# Mutating a minibinder against an Enterobacterales adhesin

The target was an adhesin from Enterobacterales, possibly a single domain of it. Its binding site combined lysine-rich helical segments with neighboring loops.

Target sequence: MLAGIILPGKKVPNVSTGIISESVAFSTKQLDKKFKHAADFDVTTTRKNGDTIAEYQTAIKSHLDNKTTYEHGTYLLVPESKVFFNPQTNNVVVVDKSGNFVSGWKLDPQTKQYENFINNGTLR

Starting 85-residue minibinder: GKVEVPVIMKPNQTIIVKKPKSAKIEDVDALNPPGSPLDLELDGNTLIVTNEDPKKPLEVEIDADPPFDASDVKIIKDGGTIIIQ

Backbone model:
């Protein structure tokens, strides 16, 4: 594959690398509903519009694809959900059993919630 | 849909919210700031929420289908095991 060049008549490779974010579906409705958490993922604007919702989605995908992020535990209120935790940021992202983005936020390591999540795999 | 919980939870405070049998709670979130540490327990139709922030009060937002009236919320004492009905 030539770096950064697409030759006429060639297919762009659609390489699935097993990236977590490629298996997760994002709805605009859910991103809008959960935009209140965007600051935890370094989306610093409070203005909500199509551009900032796309920025939020990108931030969630970056969390999911970060090499230190790993799957740990389940969110109490969403049966069979998966939680993707990053120990460097303390951020979590919740994905339901059907692969849909649910929510995410930053955990406080000085709380019983954090200890329970780390030790027992139960978020909230 | 959105369920309004008409209390501001003090640090370490626990509240009890009763839901109708027909309602499914889909999420419980903290406001101001979002993502604040909440501890949850759901025992049948009784949702028990604790504000685990040692310093900051917070508001609670419930997402339920269908939404329901949570105006009868009960507050129980911090650090106690007593549930006041």
């Amino acid at each position: 594959m030539l770096a950064g060049i697409i030759l006429p008549g060639k297919k762009v490779p659609n390489v699935s690398t097993g990236i977590i974010s490629e298996s997760v579906a994002f709805s605009t409705k859910q991103l809008d509903k959960k935009f209140k958490h965007a600051a935890d993922f370094d989306v610093t604007t409070t203005r909500k519009n199509g551009d900032t919702i796309a920025e939020y989605q990108t931030a969630i995908k970056s969390h999911l694809d970060n090499k230190t992020t790993y799957e740990h535990g389940t969110y109490l209120l969403v049966p069979e959900s998966k939680v993707f935790f990053n120990p460097q940021t303390n951020n979590v992202v919740v994905v339901d059993k059907s692969g849909n983005f649910v929510s995410g936020w930053k955990l406080d390591p000085q709380t019983k919630q954090y200890e329970n999540f780390i030790n027992n795999g139960t978020l909230r | 849909g959105k369920v309004e919980v008409p209390v501001i939870m003090k640090p370490n405070q626990t509240i009890i919210v009763k839901k109708p049998k027909s309602a499914k709670i889909e999420d419980v979130d903290a406001l101001n700031p979002p993502g604040s540490p909440l501890d949850l327990e759901l025992d049948g139709n009784t949702l028990i929420v604790t504000n685990e922030d040692p310093k900051k009060p917070l508001e609670v937002e419930i997402d339920a289908d269908p939404p329901f009236d949570a105006s009868d919320v009960k507050i129980i004492k911090d650090g106690g095991t007593i549930i006041i009905q």

Initially, binder Asp27, Asp29, Glu61 and Asp63 formed salt bridges with the site's basic residues, while binder Val28 and Leu40 lay against target Leu77. All structures and binding effects here were computed, not measured, and may be mistaken. Mutations refer to the binder, and each variant was built on and compared with the current lead.

## D27G

D27G was predicted to impair binding. On the binder's third strand, Asp27 had formed a salt bridge with target Lys34 and a hydrogen bond with target Tyr75. Glycine offers neither side-chain interaction and tends to loosen strands, which may explain why the variant had no reliable placement. The starting design was kept.

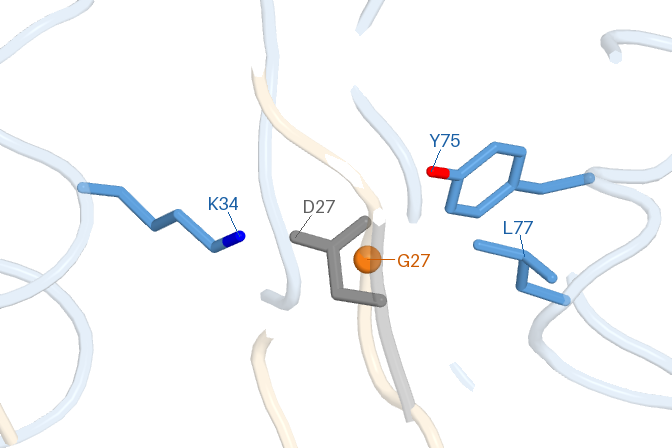
D27G near target Lys34, Tyr75 and Leu77, with the old side chain gray, the new one orange and target residues blue. In every panel, a dashed line is a polar contact in that particular model; a bond that most other predictions lack is treated as absent in the text.

## P33F/D39Y

P33F/D39Y was a far better predicted binder and became the current lead. Neither original residue had engaged the target consistently, nor did the new loop residue Phe33. Tyr39, on the fourth strand, rested against target Lys112, Gln113 and Arg124 and hydrogen-bonded to the arginine. An aromatic ring suits such long side chains, though the mutations' contributions were not separated.

Binder Gly35 also gained a backbone hydrogen bond with target Lys106, and binder Glu52 a salt bridge with target Lys112. Binder Pro34 and Pro37 lost their contacts.

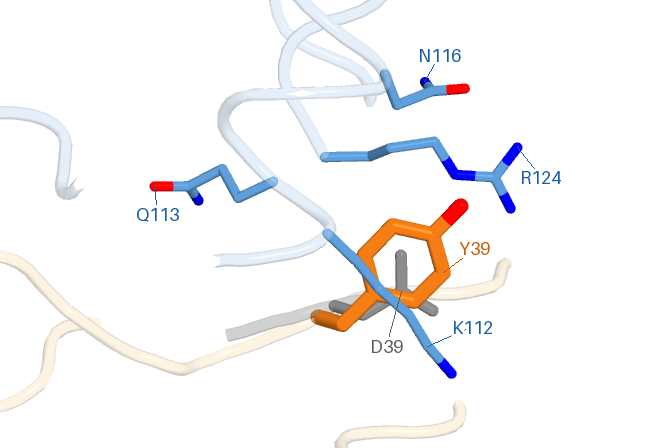
D39Y with target Lys112, Gln113, Asn116 and Arg124.

## S36Q

S36Q was predicted to improve binding and was carried forward. Loop residue Ser36 had only grazed the target, whereas the longer glutamine lay against target Trp105 and hydrogen-bonded through its backbone to target Gln113. The backbones of binder Pro34 and Leu38 gained hydrogen bonds to target His37 and Gln113, respectively, and Pro34 met target Ala39. This better-seated loop apparently outweighed lost contacts between binder Asp27 and target Tyr75, and between binder Asp29 and target His37.

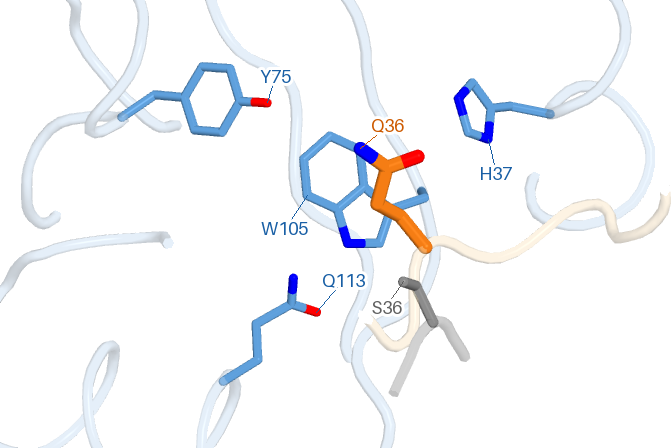
S36Q with target His37, Tyr75, Trp105 and Gln113.

## Q36N/Y39L

Q36N/Y39L was a much poorer predicted binder, with no dependable docking, and was dropped. Asparagine might not reach target Trp105 as glutamine had, while leucine lacks the ring that had spread across target Lys112, Gln113, Asn116 and Arg124. Either change could have been responsible.

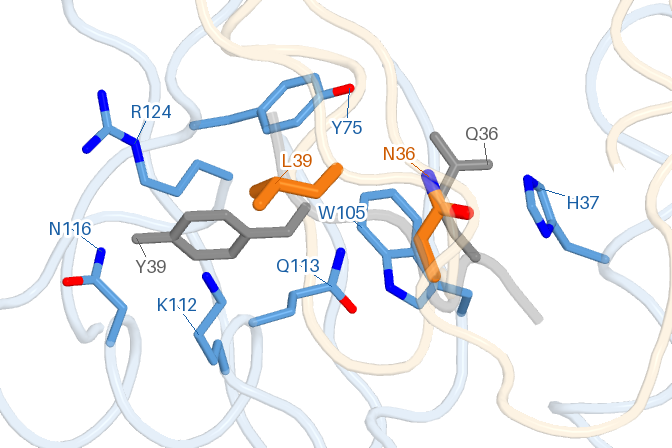
Q36N/Y39L laid onto the earlier pose, with target His37, Tyr75, Trp105, Lys112, Gln113, Asn116 and Arg124.

## S22N/I25V/V49I

S22N/I25V/V49I was predicted to impair binding and was not kept. Binder positions 22 and 49 stayed off the interface. Val25, on the third strand, touched target Leu77 as isoleucine had, and binder Asp27 regained its hydrogen bond to target Tyr75. The contacts did not explain the decline.

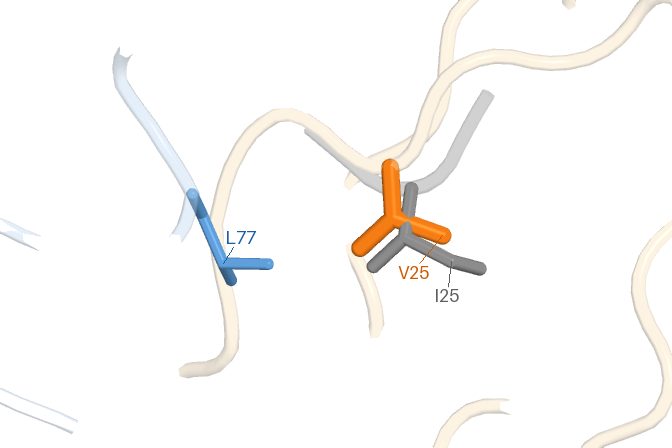
I25V beside target Leu77.

## S22N/P57D/P66F

Combining S22N, P57D and P66F gave a far poorer predicted binder, which was discarded. None of the original residues had held a target contact, yet the complex could no longer be modelled with confidence. Removing prolines from a loop and the sixth strand might have disturbed the fold.

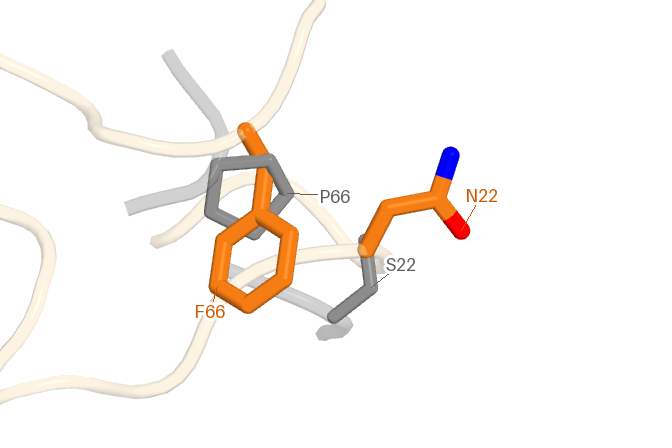
S22N and P66F laid onto the earlier pose, with no target residue close enough to draw.

## Q13E

Q13E left predicted binding essentially unchanged, and the current lead stood. Neither glutamine nor glutamate at this second-strand position engaged the target, so the added charge had no evident partner.

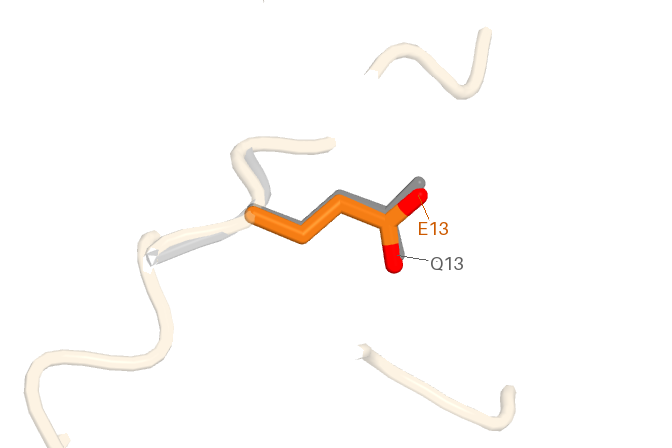
Q13E, with no target residue near enough to show.

## A64I/D65K/P66F

A64I/D65K/P66F was a better predicted binder and became the current lead. These sixth-strand positions made no persistent target contact before or after, so the gain was presumably indirect. Isoleucine and phenylalanine favor strands and might have steadied the segment beside binder Asp63, but no mutation could be credited individually. P66F, also present in the preceding triple variant, was evidently tolerable here.

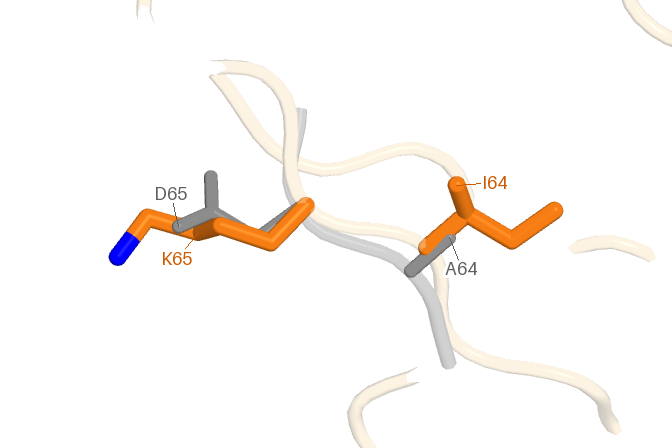
A64I and D65K, with no target residue within drawing range.

## Q36Y

Q36Y was predicted to impair binding severely and was rejected. Gln36 had fitted against target Trp105 while its backbone bonded to target Gln113. With tyrosine, no trustworthy arrangement emerged, suggesting that this space suited a slender, flexible side chain better than a rigid ring.

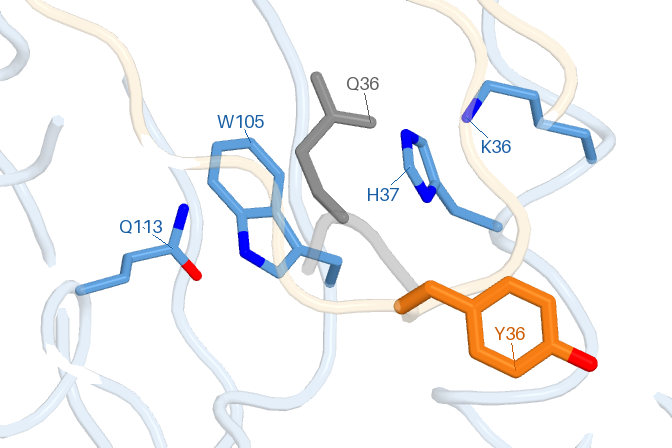
Q36Y laid onto the earlier pose, with target Lys36, His37, Trp105 and Gln113.

## L31F/L42F/E52Y

L31F/L42F/E52Y proved a much poorer predicted binder and was set aside, its position on the target uncertain. Binder Leu31 and Leu42 had merely brushed target Lys36 and Leu76, respectively. Loop residue Glu52 had lain against target Thr111 and Lys112 and hydrogen-bonded to the backbone of target Lys112 and Gln113. Losing its carboxylate, well suited to backbone NH groups, was one plausible cause; crowding by the new rings was another.

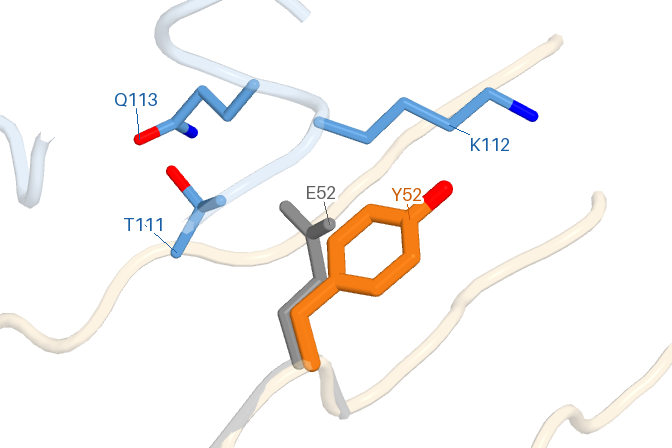
E52Y laid onto the earlier pose, with target Thr111, Lys112 and Gln113.

## I8P/I25V/L58D

A large impairment of binding was predicted for I8P/I25V/L58D, which docked unreliably and was not retained. Of the replaced binder residues, only Ile25 had consistently touched the target, at Leu77, and valine had preserved that contact earlier. A proline in the first strand or a charge replacing leucine in the sixth could instead have destabilized the fold.

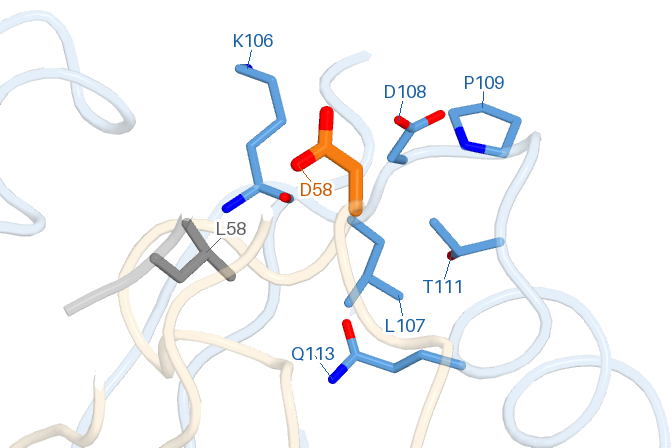
L58D laid onto the earlier pose, with target Lys106, Leu107, Asp108, Pro109, Thr111 and Gln113.

## I25L/F33D/Y39F

I25L/F33D/Y39F was a far poorer predicted binder, lacking a well-defined complex, and the current lead remained. The mutations reshaped the side chain against target Leu77, put a charge where Phe33 had skimmed target Lys36, and removed the hydroxyl from the ring against target Lys112, Gln113 and Arg124. That hydroxyl may have mattered, but its loss was never tested alone.

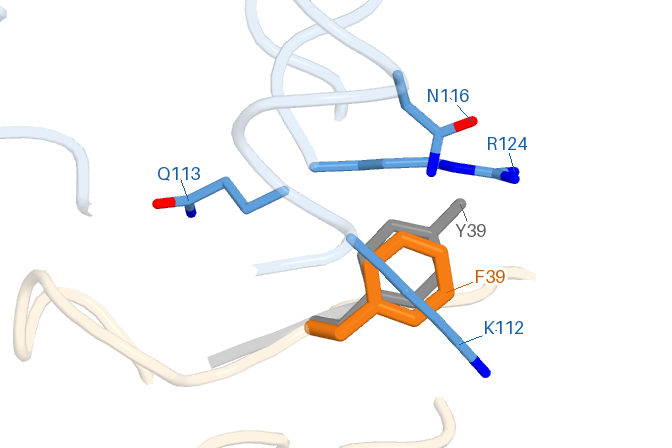
Y39F with target Lys112, Gln113, Asn116 and Arg124.

## F33Y

F33Y was predicted to impair binding and was not adopted. Tyrosine made the same glancing contact with target Lys36 as phenylalanine, but neighboring binder Pro34 lost its contact with target Ala39. The added hydroxyl may have shifted the loop.

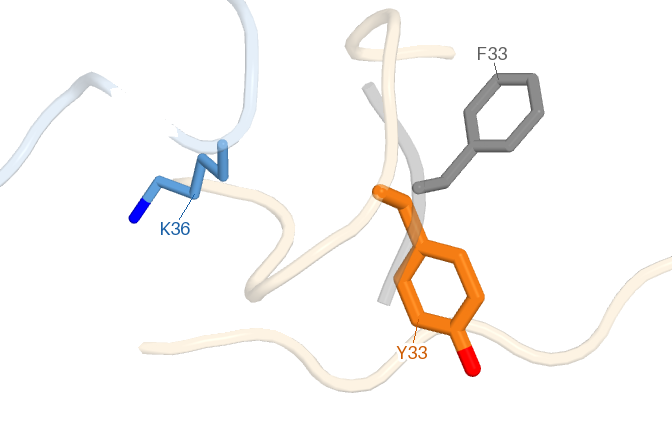
F33Y near target Lys36.

## D27E/Q36F

With D27E/Q36F, the design became a much poorer predicted binder and had no credible placement, so both mutations were dropped. Binder Asp27 had formed salt bridges with target Lys33 and Lys34; glutamate kept the charge but lengthened its reach. Phenylalanine put another ring where Gln36 had met target Trp105. Given Q36Y, that ring was the likelier cause.

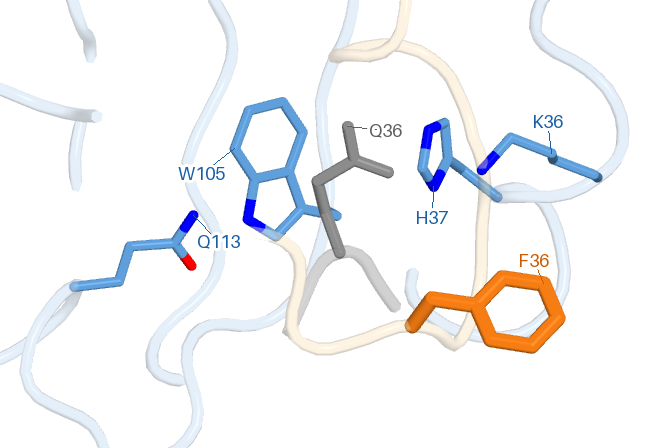
Q36F laid onto the earlier pose, with target Lys36, His37, Trp105 and Gln113.

## Y39P/L42M

Y39P/L42M was predicted to impair binding greatly, leaving the docking unresolved, and was rejected. Proline removed the ring that had contacted target Lys112, Gln113 and Arg124, along with a backbone NH in the fourth strand. This probably mattered more than replacing binder Leu42, which had scarcely reached target Leu76.

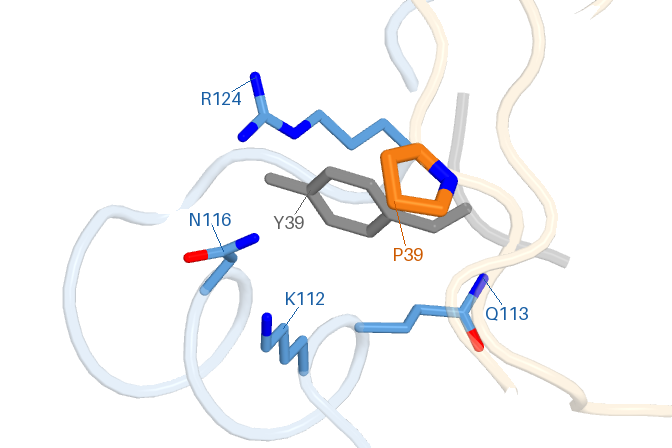
Y39P with target Lys112, Gln113, Asn116 and Arg124.

## P6F

P6F made no appreciable difference to predicted binding and was not carried forward. This first-strand position remained off the interface, although binder Leu40 gained a backbone hydrogen bond to target Arg124.

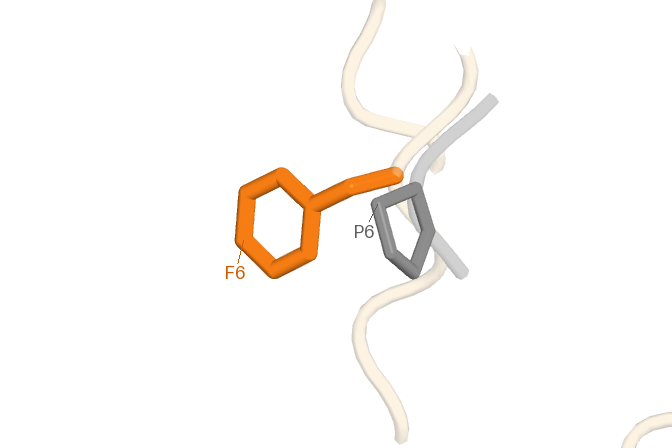
P6F, with no target residue close enough to appear.

## What the predictions favored

The best design carried P33F/S36Q/D39Y/A64I/D65K/P66F. It was a far better predicted binder than the starting design, with a confidently modelled interface.

Final sequence: GKVEVPVIMKPNQTIIVKKPKSAKIEDVDALNFPGQPLYLELDGNTLIVTNEDPKKPLEVEIDIKFPFDASDVKIIKDGGTIIIQ

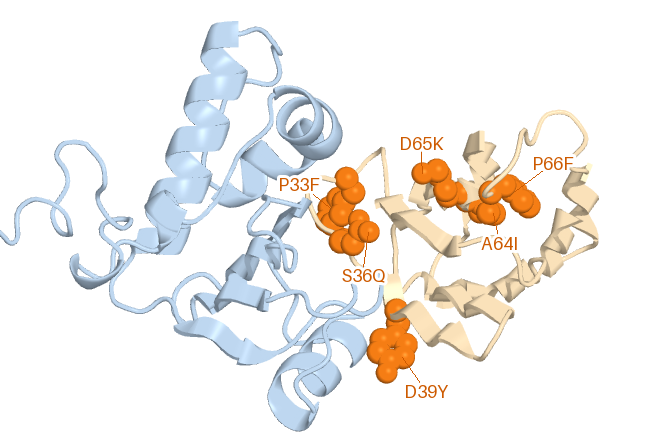
The final complex, with the target pale blue, the binder pale orange and side chains differing from the start as orange spheres.

The predictions favored acidic binder residues at 27, 29 and 63 facing target Lys33, Lys34 and Lys36, and aliphatic ones at 25, 28 and 40 against target Leu77. They also favored binder Gln36 beside target Trp105, binder Tyr39 across target Lys112, Gln113 and Arg124, and binder Glu52 at the neighboring target backbone. Binder backbone hydrogen bonds from positions 30, 34, 36 and 38 completed the interface.

The clearest changes to avoid in the binder were glycine at 27, tyrosine at 33 and an aromatic ring at 36. Replacing Tyr39 or Glu52, or introducing proline into strands, also appeared unfavorable, though only in combination with other mutations.